# Antibody substitutions against a Leptospira KTSC domain protein

Target, the KTSC domain protein from Leptospira: MLIKTEFSAVDRTLERHFVTSPLIKAIGYDTETRTLEIEFHTDEILTYREISFDVYVTFMAAPSKAEFWQLYIK

Starting antibody Fv, numbered sequentially along each chain: VH: QVQLVQSGPEVKKPGASVKVSCKASGYTSTSYFLSWVRQAPGQGLEWLGWITPSLGFTNYAQKFQGRVTMTTDTSTSTASMELRSLRSDDTAVYYCARSAPFYDRVTRRVKAGGFDPWGQGTLVTVSS VL: DIQMTQSPVSLSASVGDRVTITCRASQSISKDLNWYQQKPGRAPKLLIYYASSLQTGGPSRFSGRGSETEFSLTISSLQPEDFATYYCQQAQDFIYTFGQGTKLEIK

Predicted complex (target, then binder):
Amino acid sequence: MLIKTEFSAVDRTLERHFVTSPLIKAIGYDTETRTLEIEFHTDEILTYREISFDVYVTFMAAPSKAEFWQLYIK
Amino acid sequence: QVQLVQSGPEVKKPGASVKVSCKASGYTSTSYFLSWVRQAPGQGLEWLGWITPSLGFTNYAQKFQGRVTMTTDTSTSTASMELRSLRSDDTAVYYCARSAPFYDRVTRRVKAGGFDPWGQGTLVTVSS
Amino acid sequence: DIQMTQSPVSLSASVGDRVTITCRASQSISKDLNWYQQKPGRAPKLLIYYASSLQTGGPSRFSGRGSETEFSLTISSLQPEDFATYYCQQAQDFIYTFGQGTKLEIK
Repeated sequence: MLIKTEFSAVDRTLERHFVTSPLIKAIGYDTETRTLEIEFHTDEILTYREISFDVYVTFMAAPSKAEFWQLYIK
Repeated sequence: QVQLVQSGPEVKKPGASVKVSCKASGYTSTSYFLSWVRQAPGQGLEWLGWITPSLGFTNYAQKFQGRVTMTTDTSTSTASMELRSLRSDDTAVYYCARSAPFYDRVTRRVKAGGFDPWGQGTLVTVSS
Repeated sequence: DIQMTQSPVSLSASVGDRVTITCRASQSISKDLNWYQQKPGRAPKLLIYYASSLQTGGPSRFSGRGSETEFSLTISSLQPEDFATYYCQQAQDFIYTFGQGTKLEIK
């Protein structure tokens, strides 16, 4: 498969978004690098590489961000 | 083009369980959720929950929490929904439906998509 | 729980009429609203997503409007194949609720 599509920086998410969670303050994702950033309420930021878009989308849809992180990301 | 093909009709007695399957044909590489929706005769639509087939992660509607289980088998591209402790008011056509999340450039957030396609529906009749 | 209330519950109209169906949410849902058409004995069909986006292949006579709590679906010139039941659906936070439906009948 190798279709050139949205690999440029245009339309790429460049910021973290606040979420409602007792543990997690904000989540950001870069589709080109497949990199996930999680900012915790402690102000620690963790970076996870090779995170598929499926995982990111499910994370954003999960009712508990902390539980999802613990089971599917950490 | 994706198609969803569901298992055939079921007749059950109160207190039993039913399992409805939904097989995807036509391949897609995009992320999606598979939802289950029901419609009692002459009534409107009611969402039961979704599953992410690639992860097996589920989110159930509050009304069905504790009575419903959704599963997937990625090797067969088949999802299943089991509803337990059936009552006569569970008589309905049960649909599976796919939604694809999308990125909204204005809000810069991932949003849930609408349901497209839908399976053909599976009639489940619960009668004593 | 977000409740979705459609108006009217039913209506009769003639081919060529302009028809508007409304949907109200019990709280703000931004633009997270979809519209479906359902004919008897068939699965629903997506018409409009994200309040105003026409689904690919959908007829241009259908349009959606609204945000927050008030939404509408308009058919600019009713065709014979448009007689059906229409449902709105909120989708905020990946949780779904349908309106009760609006049945559109031929006069």

All structures and binding effects here come from a prediction model, so they are presumably reasonable estimates, but none is a measurement.

## Light-chain phenylalanine 94 to isoleucine

Phe94, in CDR-L3, rests against target Ala61. What happens with isoleucine there?

Result: Computed binding goes down sharply, and the starting design remains the parent. The mutant has no reliably predicted pose. A broad ring may cover the small alanine in a way that a branched side chain cannot.

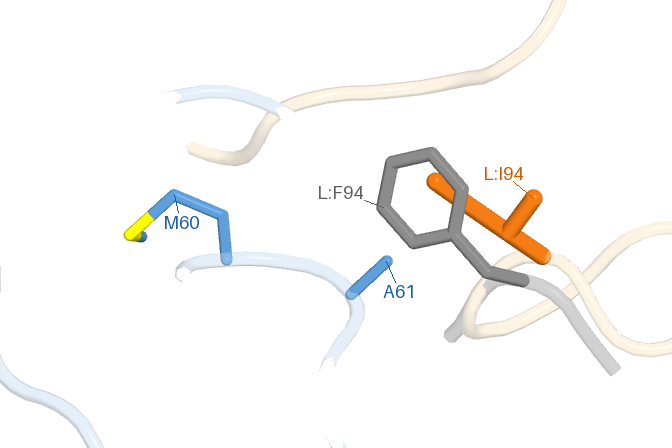
Light-chain phenylalanine 94 (gray) to isoleucine (orange), with target Met60 and Ala61 (blue). Throughout, dashed lines are the polar contacts of just the one model drawn; the text counts only contacts that most of the models share.

## Heavy-chain tyrosine 103 to glutamine

Tyr103, in CDR-H3, has no lasting contact with the target. How does glutamine compare?

Result: The substitution is predicted to stabilize the complex, and this mutant becomes the parent. Gln103 makes no consistent contact either, so the contacts leave the gain unexplained.

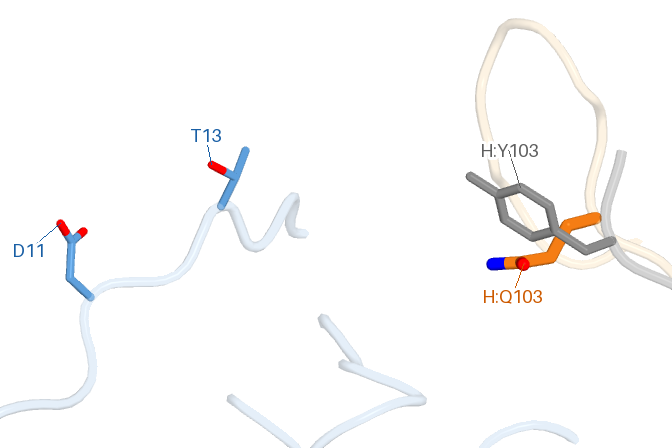
Heavy-chain tyrosine 103 to glutamine, with target Asp11 and Thr13.

## Heavy-chain threonine 52 to valine

In the parent, Thr52 of CDR-H2 lies against target Thr58. What follows when valine replaces its hydroxyl with a methyl?

Result: Computed binding goes up, and Val52 joins Gln103 in the parent. Valine keeps the contact with target Thr58. With almost the same shape and no hydroxyl to strip of water, it probably suits this largely nonpolar patch better.

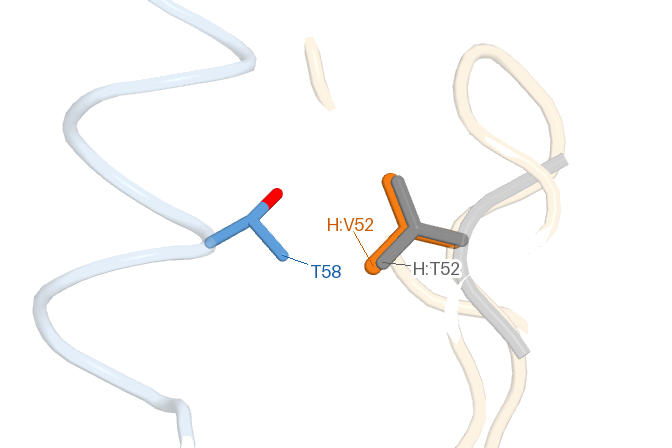
Heavy-chain threonine 52 to valine, with target Thr58.

## Heavy-chain threonine 58 to proline

The antibody's own Thr58, in CDR-H2, does not consistently touch the target. What does proline do here?

Result: Predicted binding is about the same, so the parent stays. Pro58 also sits out of contact, and the loop apparently accepts its restricted backbone.

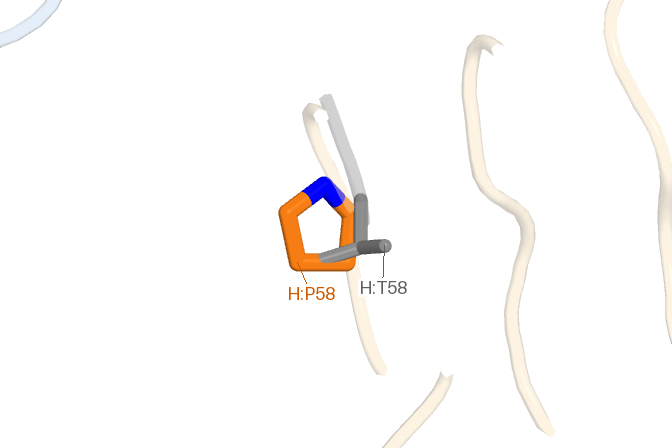
Heavy-chain threonine 58 to proline, with no target residue near enough to show.

## Heavy-chain phenylalanine 102 to aspartate

Phe102, in CDR-H3, makes no regular target contact. How does a small, negatively charged residue fare in its place?

Result: This substitution is predicted to destabilize the complex and is dropped. Asp102 only grazes target Phe53. Heavy-chain Gln103, Arg108 and Val110 gain contacts with target Phe53, His17 and Met60, respectively, but heavy-chain Arg109 loses its hydrogen bond to the backbone of target Phe18. The ring may help shape the loop that positions this bond.

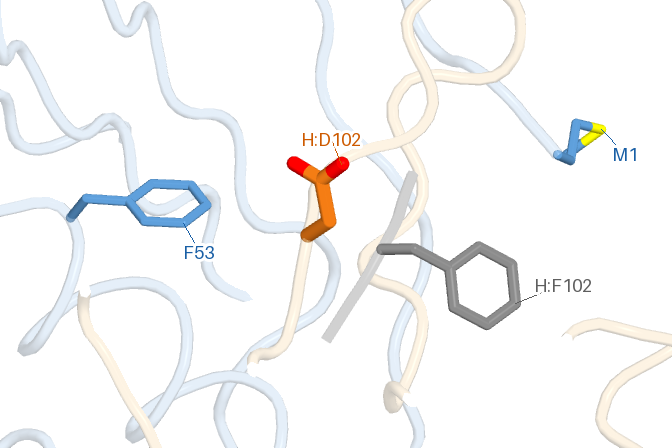
Heavy-chain phenylalanine 102 to aspartate, with target Met1 and Phe53.

## Heavy-chain alanine 100 to glycine

Ala100, in CDR-H3, has no sustained contact with the target. What is the effect of removing its methyl?

Result: Computed binding hardly moves, and the parent keeps alanine. Gly100 makes no regular contact, and the added flexibility seems to matter little.

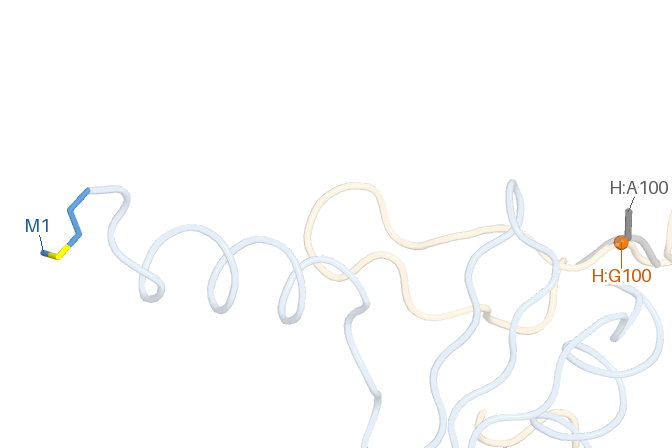
Heavy-chain alanine 100 to glycine, with target Met1.

## Heavy-chain arginine 109 to lysine

Arg109, in CDR-H3, leans on target His17 and hydrogen-bonds to the backbone of target Phe18. How does another positive residue compare?

Result: Computed binding goes down, so arginine stays. Lys109 still meets His17, but the bond to Phe18 is gone. Charge alone seems insufficient, perhaps because the bond needs the reach and geometry of arginine's guanidinium group.

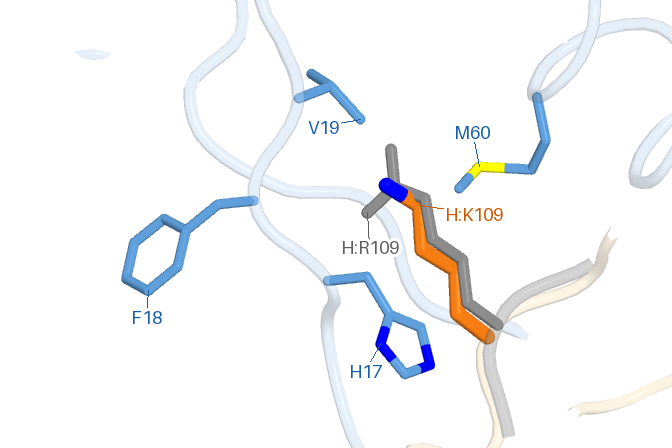
Heavy-chain arginine 109 to lysine, with target His17, Phe18, Val19 and Met60.

## Heavy-chain phenylalanine 33 to valine

Phe33, in CDR-H1, covers Val57 and Ala61 on a target helix. What happens with a smaller hydrophobic residue?

Result: The mutant is predicted to destabilize the complex greatly and is discarded. Val33 just brushes target Val57, and the antibody shifts. Heavy-chain Val52 leaves target Thr58, while heavy-chain Phe57 and Asn59 leave target Pro63.

New contacts do not compensate: heavy-chain Leu55 meets target Asp54, light-chain Phe94 meets target Val57, and heavy-chain Gln103 hydrogen-bonds to the backbone of target Tyr29. The ring's bulk probably seats the antibody on the helix.

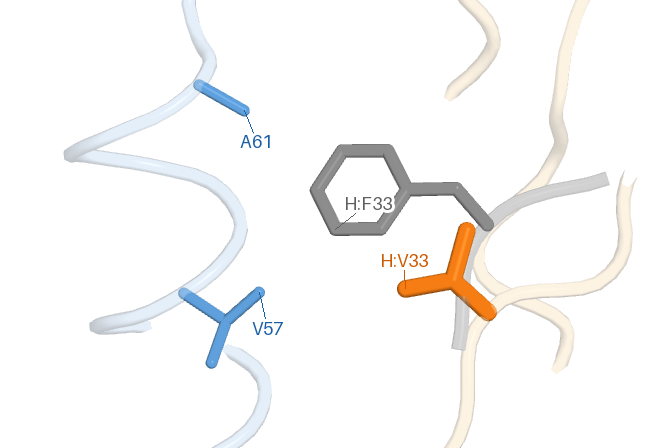
Heavy-chain phenylalanine 33 to valine, with target Val57 and Ala61.

## Heavy-chain serine 31 to tryptophan

Ser31, in CDR-H1, hydrogen-bonds to target Asp54. What does a large aromatic residue do here?

Result: Predicted binding is essentially unchanged, and the parent retains serine. Trp31 has no lasting target contact, while neighboring heavy-chain Tyr32 now touches target Phe53. Either the lost bond is worth little or the new contact offsets it.

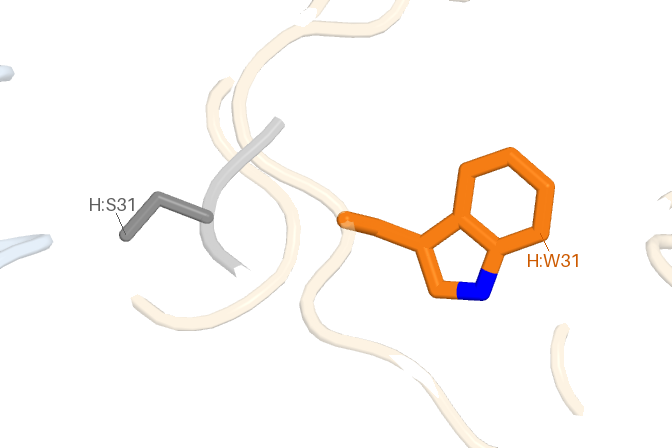
Heavy-chain serine 31 to tryptophan, with the parent laid onto the new pose and no target residue near enough to show.

## Heavy-chain arginine 109 to leucine

The parent's Arg109 contacts target His17 and bonds to the backbone of target Phe18. How does a nonpolar side chain fare?

Result: Computed binding goes down steeply, and the mutant is set aside. Like lysine, Leu109 keeps the His17 contact without the Phe18 bond. Its larger predicted loss suggests that positive charge or polarity also helps here.

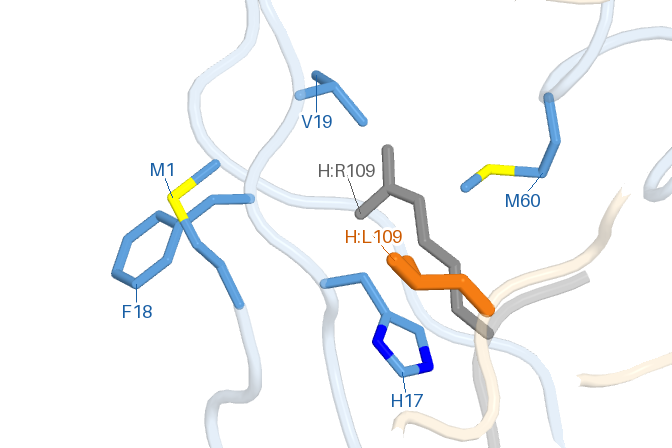
Heavy-chain arginine 109 to leucine, with target Met1, His17, Phe18, Val19 and Met60.

## Heavy-chain arginine 108 to glycine

Arg108, in CDR-H3, makes a backbone hydrogen bond with target His17. What follows when its side chain is removed?

Result: There is no appreciable change in computed binding, and the parent stands. Gly108 only skims His17, without the bond. Neither that bond nor the side chain appears essential.

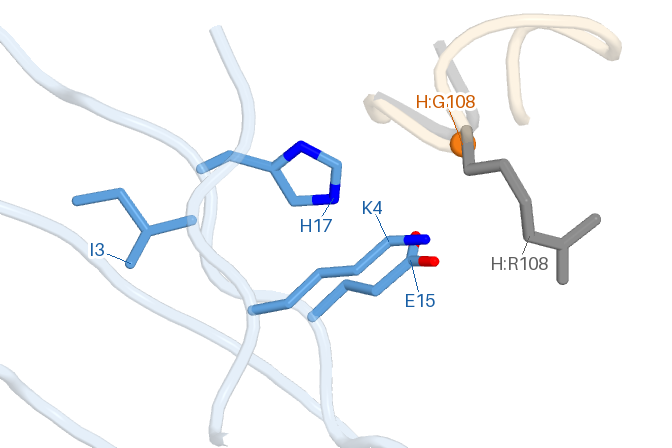
Heavy-chain arginine 108 to glycine, with target Ile3, Lys4, Glu15 and His17.

## Heavy-chain arginine 108 to lysine

The parent still has Arg108 and its backbone bond with target His17. What does a substitution that preserves the charge do?

Result: The complex is predicted to be about as stable as before, so lysine is not adopted. Lys108 lightly touches target Glu15 and His17 and lacks the bond. Since glycine fares similarly, charge seems unimportant at this position.

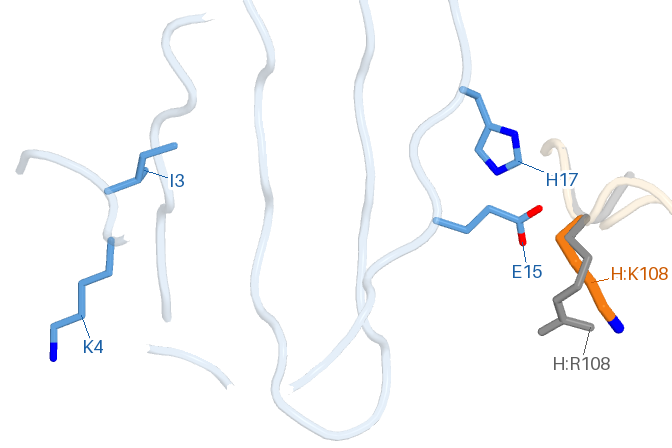
Heavy-chain arginine 108 to lysine, with target Ile3, Lys4, Glu15 and His17.

## Heavy-chain serine 54 to threonine

Ser54, in CDR-H2, hydrogen-bonds to target Asp54. What difference does an added methyl make?

Result: Computed binding holds level, and serine remains in the parent. Thr54 makes the same bond, presumably through its own hydroxyl, and the methyl finds no new partner.

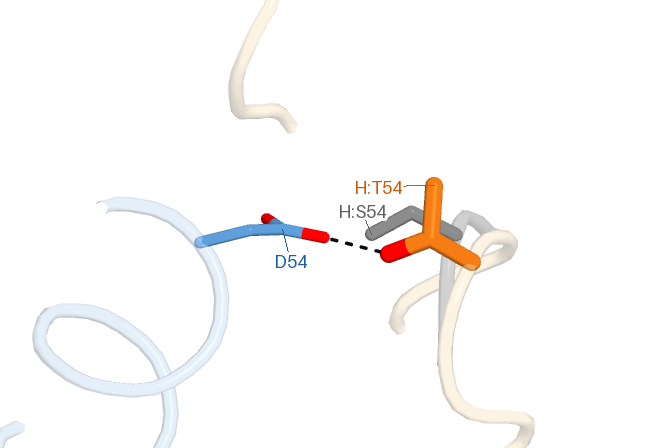
Heavy-chain serine 54 to threonine, with target Asp54.

## Heavy-chain alanine 100 to arginine

Ala100 remains out of regular contact with the target. How does a long, charged side chain behave in this part of CDR-H3?

Result: The mutant roughly matches the parent in predicted binding and is not kept. Arg100 makes no consistent target contact. With both glycine and arginine tolerated, this position probably has room to spare.

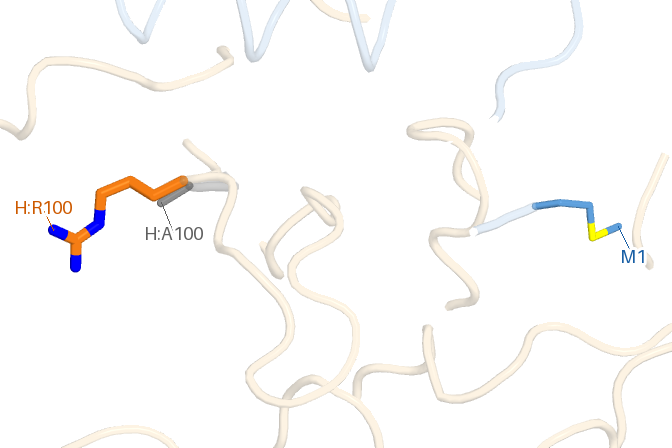
Heavy-chain alanine 100 to arginine, with target Met1.

## Light-chain serine 53 to threonine

Ser53, in CDR-L2, has no persistent target contact. What does threonine change?

Result: Computed binding stays much as it was, and so the parent is unchanged. Thr53 likewise lies away from the target, which probably explains the lack of effect.

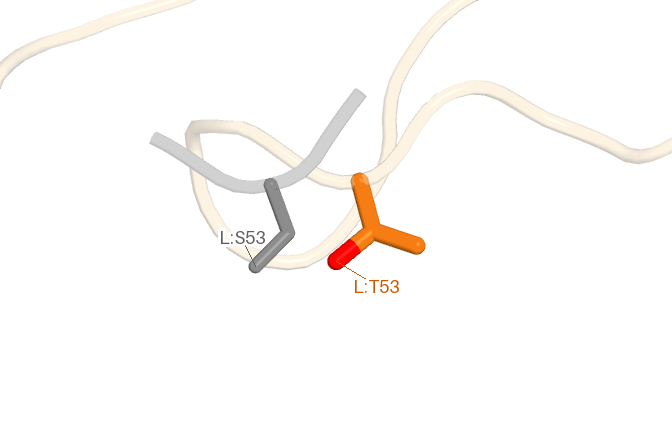
Light-chain serine 53 to threonine, with no target residue near enough to show.

## Heavy-chain glutamine 103 to histidine

Gln103, carried forward in CDR-H3, does not consistently reach the target. How does histidine compare?

Result: Predicted stability is about equal, and glutamine stays. His103 rests on target Phe53, heavy-chain Arg108 forms a salt bridge with target Glu15, and heavy-chain Val110 reaches target Met60. The contacts do not explain why these additions bring no net gain.

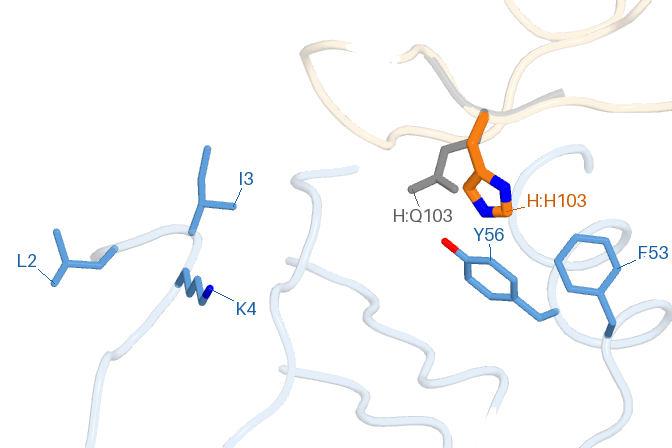
Heavy-chain glutamine 103 to histidine, with target Leu2, Ile3, Lys4, Phe53 and Tyr56.

## Heavy-chain phenylalanine 57 to glutamate

Phe57, in CDR-H2, nestles among target Thr58, Ala62, Pro63, Phe68 and Tyr72. What happens with an acidic residue there?

Result: Glutamate is predicted to destabilize the complex severely and is not carried forward. Glu57 still touches Thr58 and Phe68 and hydrogen-bonds to Tyr72, but loses Ala62 and Pro63. Heavy-chain Leu55 gains a contact with target Phe68. These additions probably cannot repay losing the ring and placing a charge in a mostly hydrophobic site.

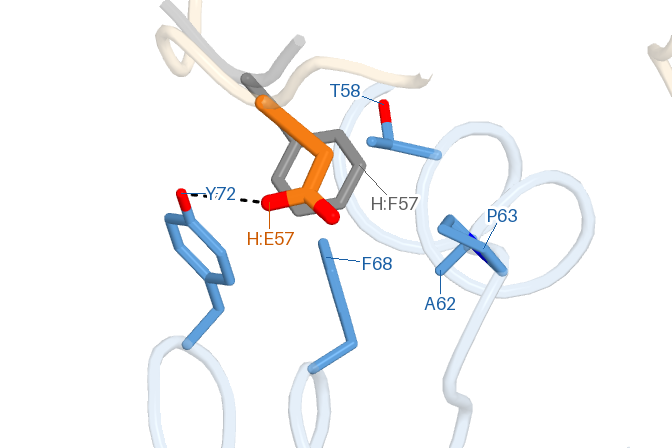
Heavy-chain phenylalanine 57 to glutamate, with target Thr58, Ala62, Pro63, Phe68 and Tyr72.

## The final design

The best design carries two heavy-chain substitutions, tyrosine 103 to glutamine and threonine 52 to valine. Its computed binding is far better than that of the starting antibody, and its interface is predicted with confidence.

Final sequence: VH: QVQLVQSGPEVKKPGASVKVSCKASGYTSTSYFLSWVRQAPGQGLEWLGWIVPSLGFTNYAQKFQGRVTMTTDTSTSTASMELRSLRSDDTAVYYCARSAPFQDRVTRRVKAGGFDPWGQGTLVTVSS VL: DIQMTQSPVSLSASVGDRVTITCRASQSISKDLNWYQQKPGRAPKLLIYYASSLQTGGPSRFSGRGSETEFSLTISSLQPEDFATYYCQQAQDFIYTFGQGTKLEIK

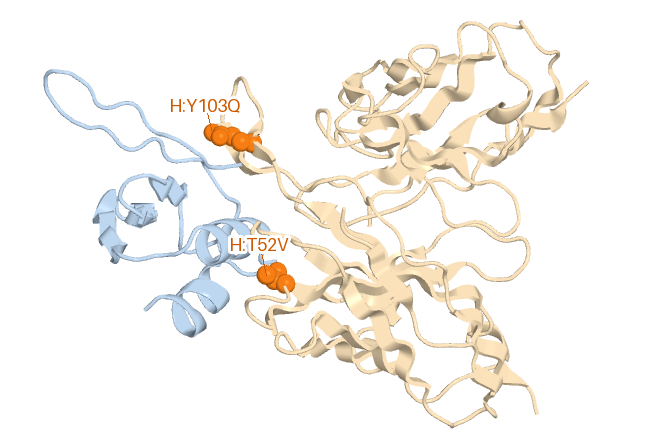
The final complex, with the target pale blue, the antibody pale orange and the substituted side chains as orange spheres.

## What this target wants from a binder

The predictions favor aromatic cover for the target helix bearing Val57, Thr58 and Ala61, and for the adjoining patch around Pro63, Phe68 and Tyr72. Heavy-chain Phe33 and Phe57 and light-chain Phe94 supply it, and the replacement tried at each causes a large predicted loss. Against target Thr58, nonpolar valine is preferred to threonine at heavy-chain 52. Heavy-chain Trp50, Leu55, Asn59, Pro101 and Val110 complete the packing, though their importance is untested.

At the target loop holding His17 and Phe18, the predictions favor arginine at heavy-chain 109, bonded to the target backbone. Elsewhere in CDR-H3, they prefer phenylalanine to aspartate at 102, and glutamine or histidine to tyrosine at 103. Serine and threonine serve equally at heavy-chain 54, facing target Asp54. Heavy-chain 31, 58, 100 and 108 and light-chain 53 tolerate the substitutions tried.

The predictions argue against shrinking the contacting rings, putting a negative charge in the hydrophobic patch, or disturbing heavy-chain Arg109, whether directly or through its loop. Extra contacts alone are no assurance of better computed binding.